Reshaping a nanobody against an EthD domain

The nanobody covers a patch of an EthD domain-containing protein from Dothideomycetes, made up of neighbouring strands, the loop leading from a helix, and the start of the chain. All structures and outcomes here are model predictions, untested by experiment.

The target sequence: MPVIYTVLYPKGSVFDADYYANKHMPMALDLLPESLLGYKVYSFPDDAPFAIQCDTEFVSDEAFAGWKDGEVGKKLLEDLKKFSTEAPVIMRRTQLASST

The starting nanobody: QVQLQESGGGLVQAGGSLRLSCAASGNIFSISGMGWYRQAPGKEREFVAAITVRGKPYYADSVKGRFTISRDNAKNTVYLQMNSLKPEDTAVYYCASSFGDYWGQGTQVTVSS

Co-folded model of the target and the binder:
Amino acid sequence: MPVIYTVLYPKGSVFDADYYANKHMPMALDLLPESLLGYKVYSFPDDAPFAIQCDTEFVSDEAFAGWKDGEVGKKLLEDLKKFSTEAPVIMRRTQLASST
Amino acid sequence: QVQLQESGGGLVQAGGSLRLSCAASGNIFSISGMGWYRQAPGKEREFVAAITVRGKPYYADSVKGRFTISRDNAKNTVYLQMNSLKPEDTAVYYCASSFGDYWGQGTQVTVSS
């Protein structure tokens, strides 16, 4: 069952949005070709409590957990230092309602 | 602008096979995983299968071993090969892109006993 994890980077981070959108996330898609179905990156105004949101869709919860603890996860976590001074908050989400 | 179009549905006897196709009119396949969902009358839509951009398949338990999802990026098409069909597989089948951003109109599959 495909699942969505939302990744939020706090306002207090010095954040390189161009690197994140153009280098980090394309690299994540390339390194997770067997688990990651897609991603969407959003920026926020400077006065928002978060700098960046990334929604990621994985084939399953197990696939999400599996990359996080392996060698690919270590590489992605080390790459974090190139674009953010703060660690993200990551939350699994379920859609409760939609007008469309 | 992406449009998805299913084809290949129809009436088949139990134990039979069908192959569904989903063609995209846009360049979605290089950046999005694809999936198949189904909805029987009076029931909620349920997940059937998904395939990543690089072609890794994933299946609902109810179809594992009987259905095969595949993709042909050159043709912008995803397929669902359905074998050993059961009456319980009767539904409208939809293809969709990642996040449910784009959906096809659906194709009816009817499995008679």

Both chains are numbered sequentially, without an antibody numbering scheme. At the outset, binder G33 makes a backbone hydrogen bond with target L37, and framework F47 rests on target M1 and P2. CDR2 lies along the target loop around P33, while CDR3 meets the strands. Every substitution is in the binder, and each variant is compared with the template, the best design so far.

What does T52P do in CDR2? The prediction is essentially unchanged, and the template stays. Threonine hydrogen-bonds to the backbone of target P33 and packs against P33, E34 and L37. Proline keeps only the E34 and L37 contacts, which suggests that a compact side chain can manage here without the hydrogen bond.

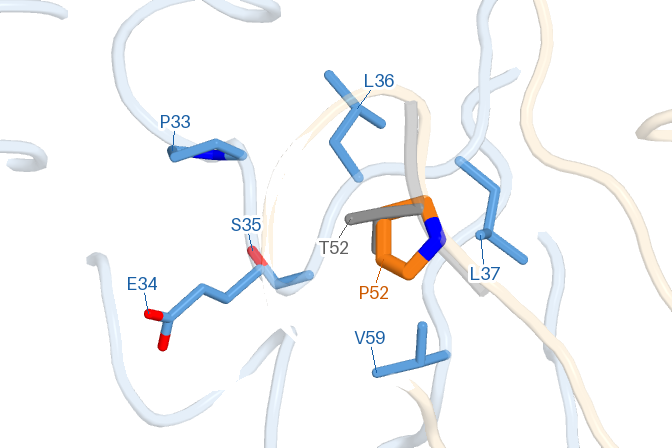
T52P beside target P33 through L37 and V59, with the old side chain gray, the new one orange and the target's residues blue. In every panel, a dashed line is a polar contact in that particular model; the description keeps to bonds found in a majority of the models.

How does T52W compare? It brings a large predicted loss. No reliable bound arrangement emerges, so the new contacts are unknown. Since threonine and proline both fit, tryptophan is probably too bulky for the space beside target P33, E34 and L37.

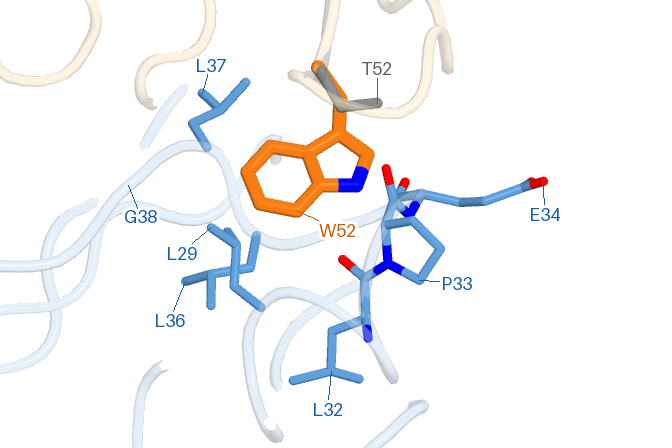
T52W laid onto the template's pose, near target P33, E34 and L37.

What follows from R54T, also in CDR2? There is no clear predicted gain or loss, so it is not kept. Arginine's salt bridge with target D30 disappears, but threonine still touches P33 and adds a hydrogen bond to its backbone. One polar contact may compensate for the other.

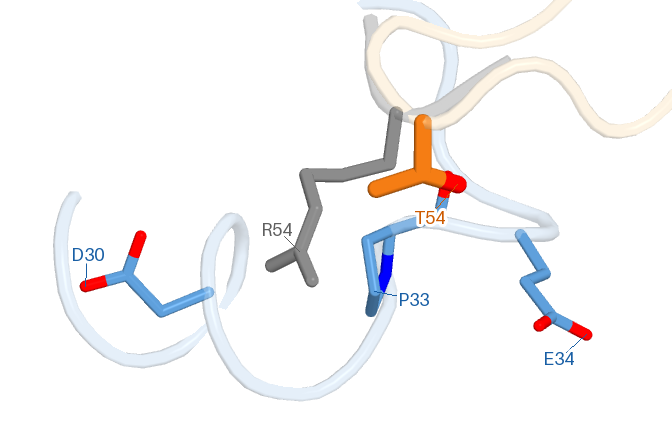
R54T with target D30, P33 and E34.

How do R54K, Y58W, S98T and F99Y fare together? The predicted loss is large, with no dependable pose. In the template, binder R54 pairs with target D30, and Y58 of CDR2 lies on target V59 and S60. In CDR3, S98 touches target L37 and hydrogen-bonds to E57, while F99 sits on the strands. Each replacement is chemically conservative, and this variant alone cannot single one out.

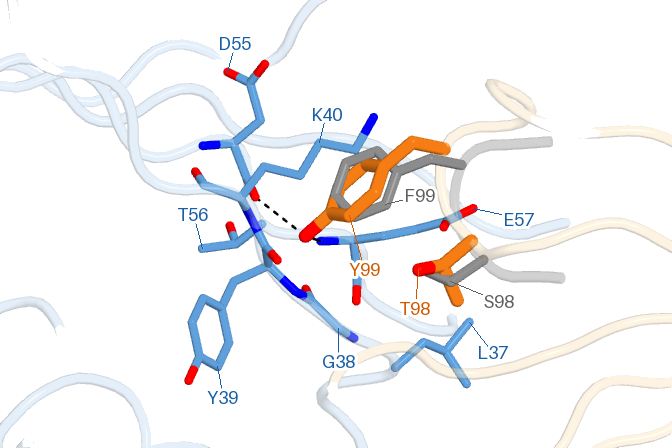
F99Y and S98T against target L37 through K40 and D55 through E57.

What about F99Y by itself? This too is a large predicted loss, and the complex cannot be modelled with confidence. Phenylalanine packs against target I4, G38, Y39, K40, D55, T56 and E57, and its backbone hydrogen-bonds to E57. Tyrosine adds only a hydroxyl, so the site plausibly lacks room or a bonding partner for it. This substitution could suffice to explain the preceding result.

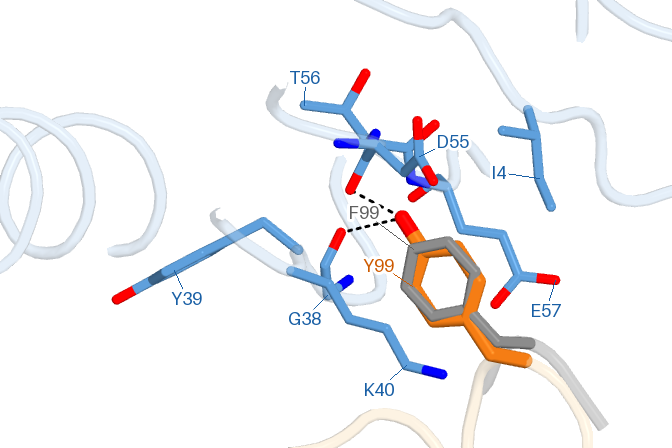
F99Y among target I4, G38 through K40 and D55 through E57.

Where do T52Q, R54F, F99V and D101I lead? They give a large predicted loss and no trustworthy placement. Isoleucine cannot make the salt bridge between binder D101, in CDR3, and target K40, nor can phenylalanine pair with target D30. Glutamine lengthens residue 52, and valine offers less surface than the ring at 99. Their individual costs are unresolved.

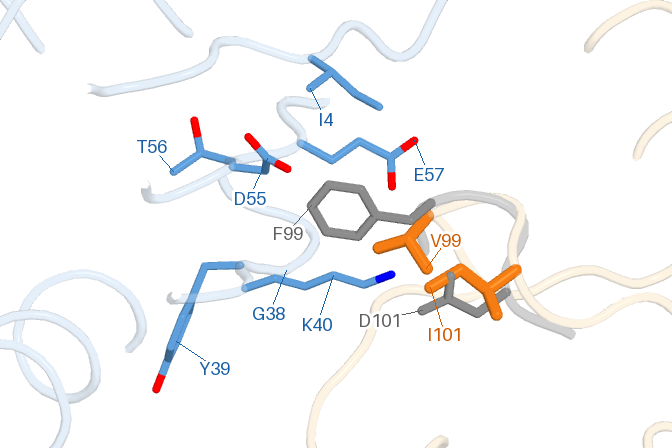
F99V and D101I laid onto the template's pose, near target I4, K40 and E57.

What happens with S98R and D101N? A large loss is predicted, and the pose is uncertain. Arginine may crowd the place serine occupies by target L37 and E57, while asparagine gives up the charge that pairs with target K40. Either or both could be responsible.

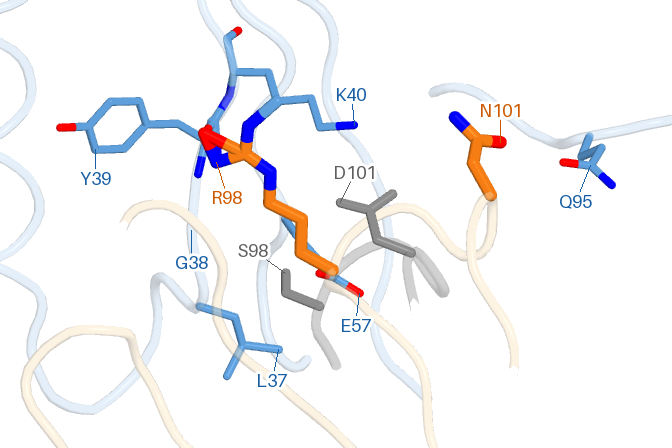
S98R and D101N near target L37, K40 and E57.

What is the effect of R54G? It is a predicted gain, and this variant becomes the template. The salt bridge with target D30 gives way to a backbone-to-backbone hydrogen bond with target P33, and binder Y58 loses touch with target S60. Threonine also reached the P33 backbone without a gain, so glycine's advantage may lie in its flexibility, letting the main chain itself make the bond.

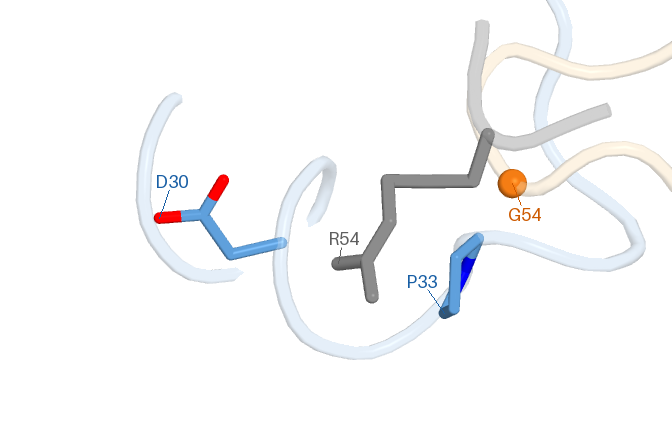
R54G with target D30 and P33.

How does F99E perform? The result is a predicted loss. Glutamate preserves the backbone hydrogen bond to target E57 and contacts with Y39, K40, D55 and E57, but loses I4, G38 and T56. It also brings negative charge close to target D55. Thinner packing and repulsion are the likely costs.

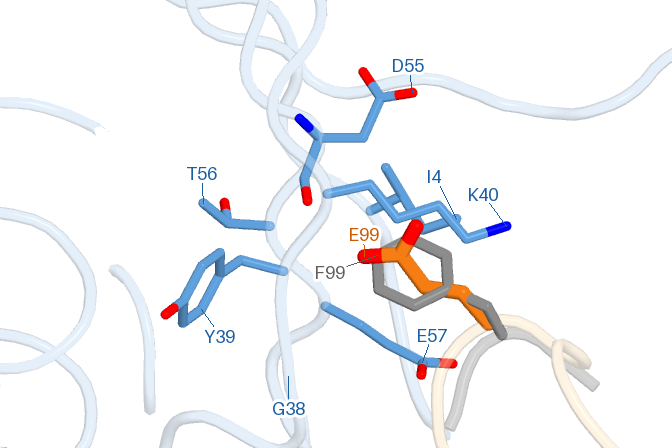
F99E among target I4, K40, D55, E57 and their neighbours.

What comes of pairing I51P with F99Y? The pair shows a large predicted loss, with no settled pose. Binder I51 only grazes target L37, though proline could distort the base of CDR2. Tyrosine at 99 was already costly alone on the starting design, so little can be concluded about the proline.

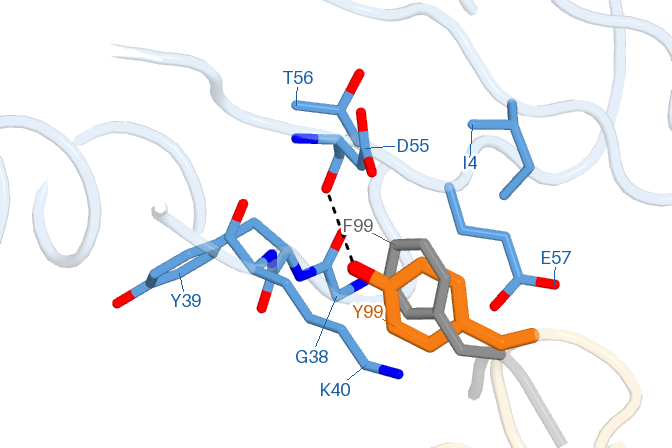
F99Y facing target I4, G38 through K40 and D55 through E57.

What does G54W do? It produces a large predicted loss and leaves the nanobody without a reliable placement. Arginine was tolerated here, so size alone is an incomplete explanation. A broad, rigid ring may obstruct the approach to target P33 that glycine's backbone makes.

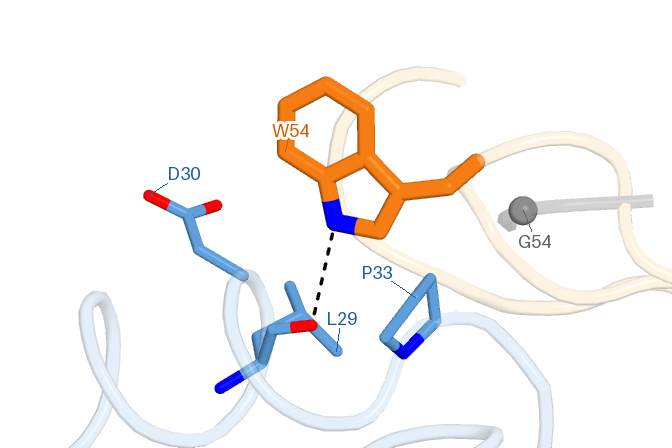
G54W near target L29, D30 and P33.

How do Y58H, S98R, F99I and D101S combine? They amount to a large predicted loss, and no convincing complex forms in the model. The set alters the contact with target V59, puts a long side chain by L37, takes the aromatic ring off the strands and removes the charge facing K40. The blame cannot be apportioned.

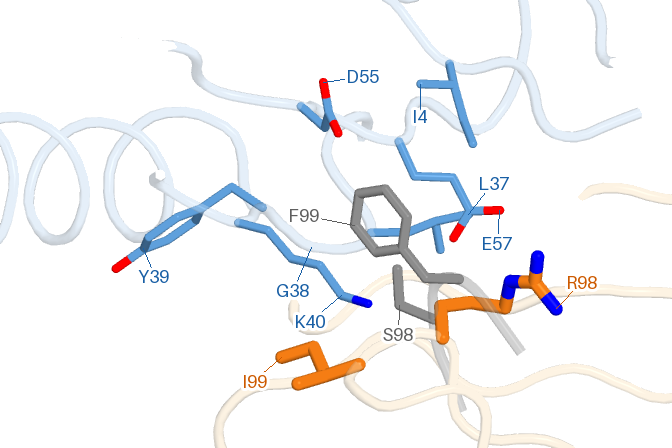
F99I and S98R laid onto the template's pose, near target I4, L37 and E57.

What about A50N with F99G? Again the predicted loss is large and the pose unresolved. Binder A50, in CDR2, only brushes target P2 and L37, and asparagine puts a polar group near these nonpolar residues. Glycine removes all the side-chain packing at 99, a plausible cause that is not isolated here.

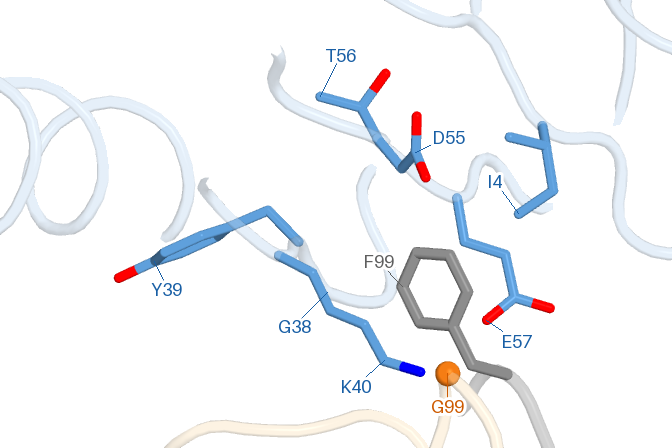
F99G opposite target I4, G38 through K40 and D55 through E57.

How do T52L, G54I, Y58F and S98G fare? The model gives a large predicted loss, with no firm binding geometry. Leucine and isoleucine add bulk where binder T52 and G54 bond to the backbone of target P33. Phenylalanine drops a hydroxyl near target V59, and glycine removes the serine side chain by L37 and E57. Crowding in CDR2 is one possible reading.

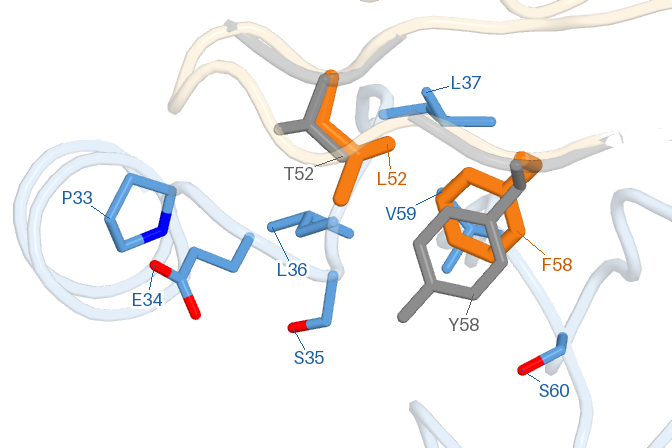
T52L and Y58F laid onto the template's pose, near target P33 through L37, V59 and S60.

What results from S98I with F99Y? It is a large predicted loss, without a dependable model of the complex. Isoleucine cannot make serine's hydrogen bond to target E57, but the tyrosine, costly on its own, obscures any separate effect.

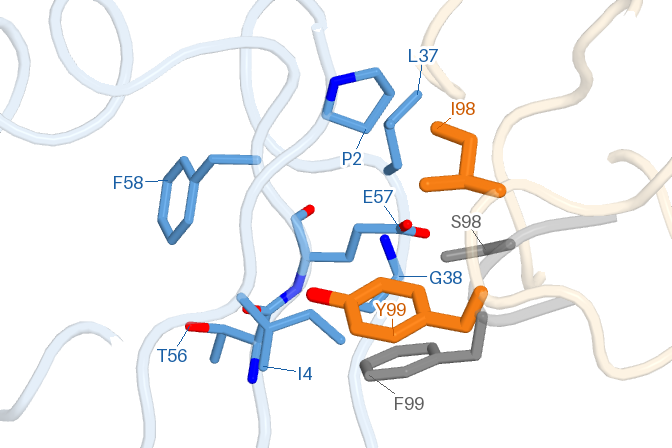
F99Y and S98I near target I4, L37 and E57.

What do Y58E and S98A do together? They bring a large predicted gain and are carried into the template. Where tyrosine touched only target V59, glutamate touches both V59 and M1 and hydrogen-bonds to the M1 backbone. Its negative charge may suit the target's amino terminus. Alanine keeps the contact with target L37 but gives up the hydrogen bond to E57, and binder T52 now reaches target V59. Neither substitution is tested alone, so the gain belongs to the pair.

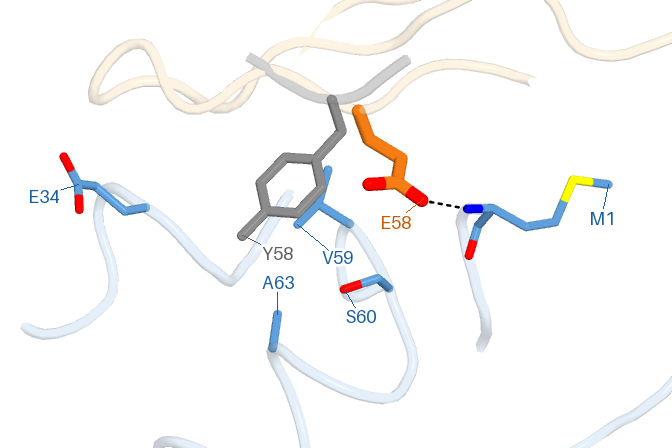
Y58E near target M1, V59 and S60.

How do S32N, V53R, K56G and G100H play out? The set yields a predicted gain and becomes the template. In CDR2, valine at 53 scarcely reached target P33, whereas arginine packs against L29 and forms a salt bridge with D30. Glycine at 56 trades lysine's packing on target E34 for glancing contacts with P33, E34 and V59. Asparagine at 32, in CDR1, skims target G38 as well as L37, and residue 100, in CDR3, has no lasting contact before or after. Binder A50 now packs against target L37, while T52 leaves V59. The salt bridge is an appealing explanation, but its share is unknown.

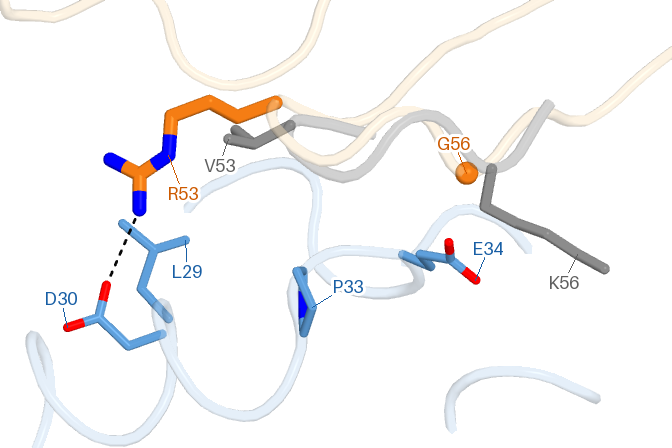
V53R and K56G with target L29, D30, P33 and E34.

This variant is the best overall, a large predicted gain over the start with a confidently modelled interface. It carries S32N, V53R, R54G, K56G, Y58E, S98A and G100H.

Its sequence: QVQLQESGGGLVQAGGSLRLSCAASGNIFSINGMGWYRQAPGKEREFVAAITRGGGPEYADSVKGRFTISRDNAKNTVYLQMNSLKPEDTAVYYCASAFHDYWGQGTQVTVSS

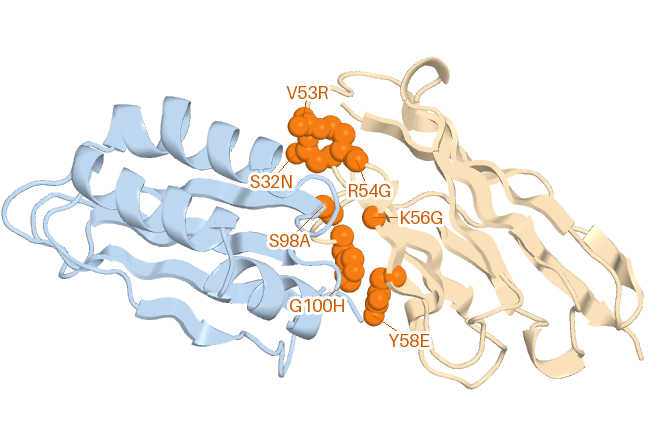
The whole final complex, with the target pale blue, the binder pale orange and side chains that differ from the start as orange spheres.

For this target, the predictions favor phenylalanine at binder position 99, spread across the strands between target I4, K40 and E57. Along the target's P33 loop they favor a compact residue at 52 and glycine at 54. The best model also has arginine at 53 facing target D30, glutamate at 58 reaching M1, and alanine at 98 against L37, though each arrived with other substitutions. It retains G33 bonded to target L37, F47 on M1 and P2, and aspartate at 101 paired with K40, none of them varied alone. The clearest things to avoid, by these predictions, are tryptophan at 52 or 54 and tyrosine or glutamate at 99.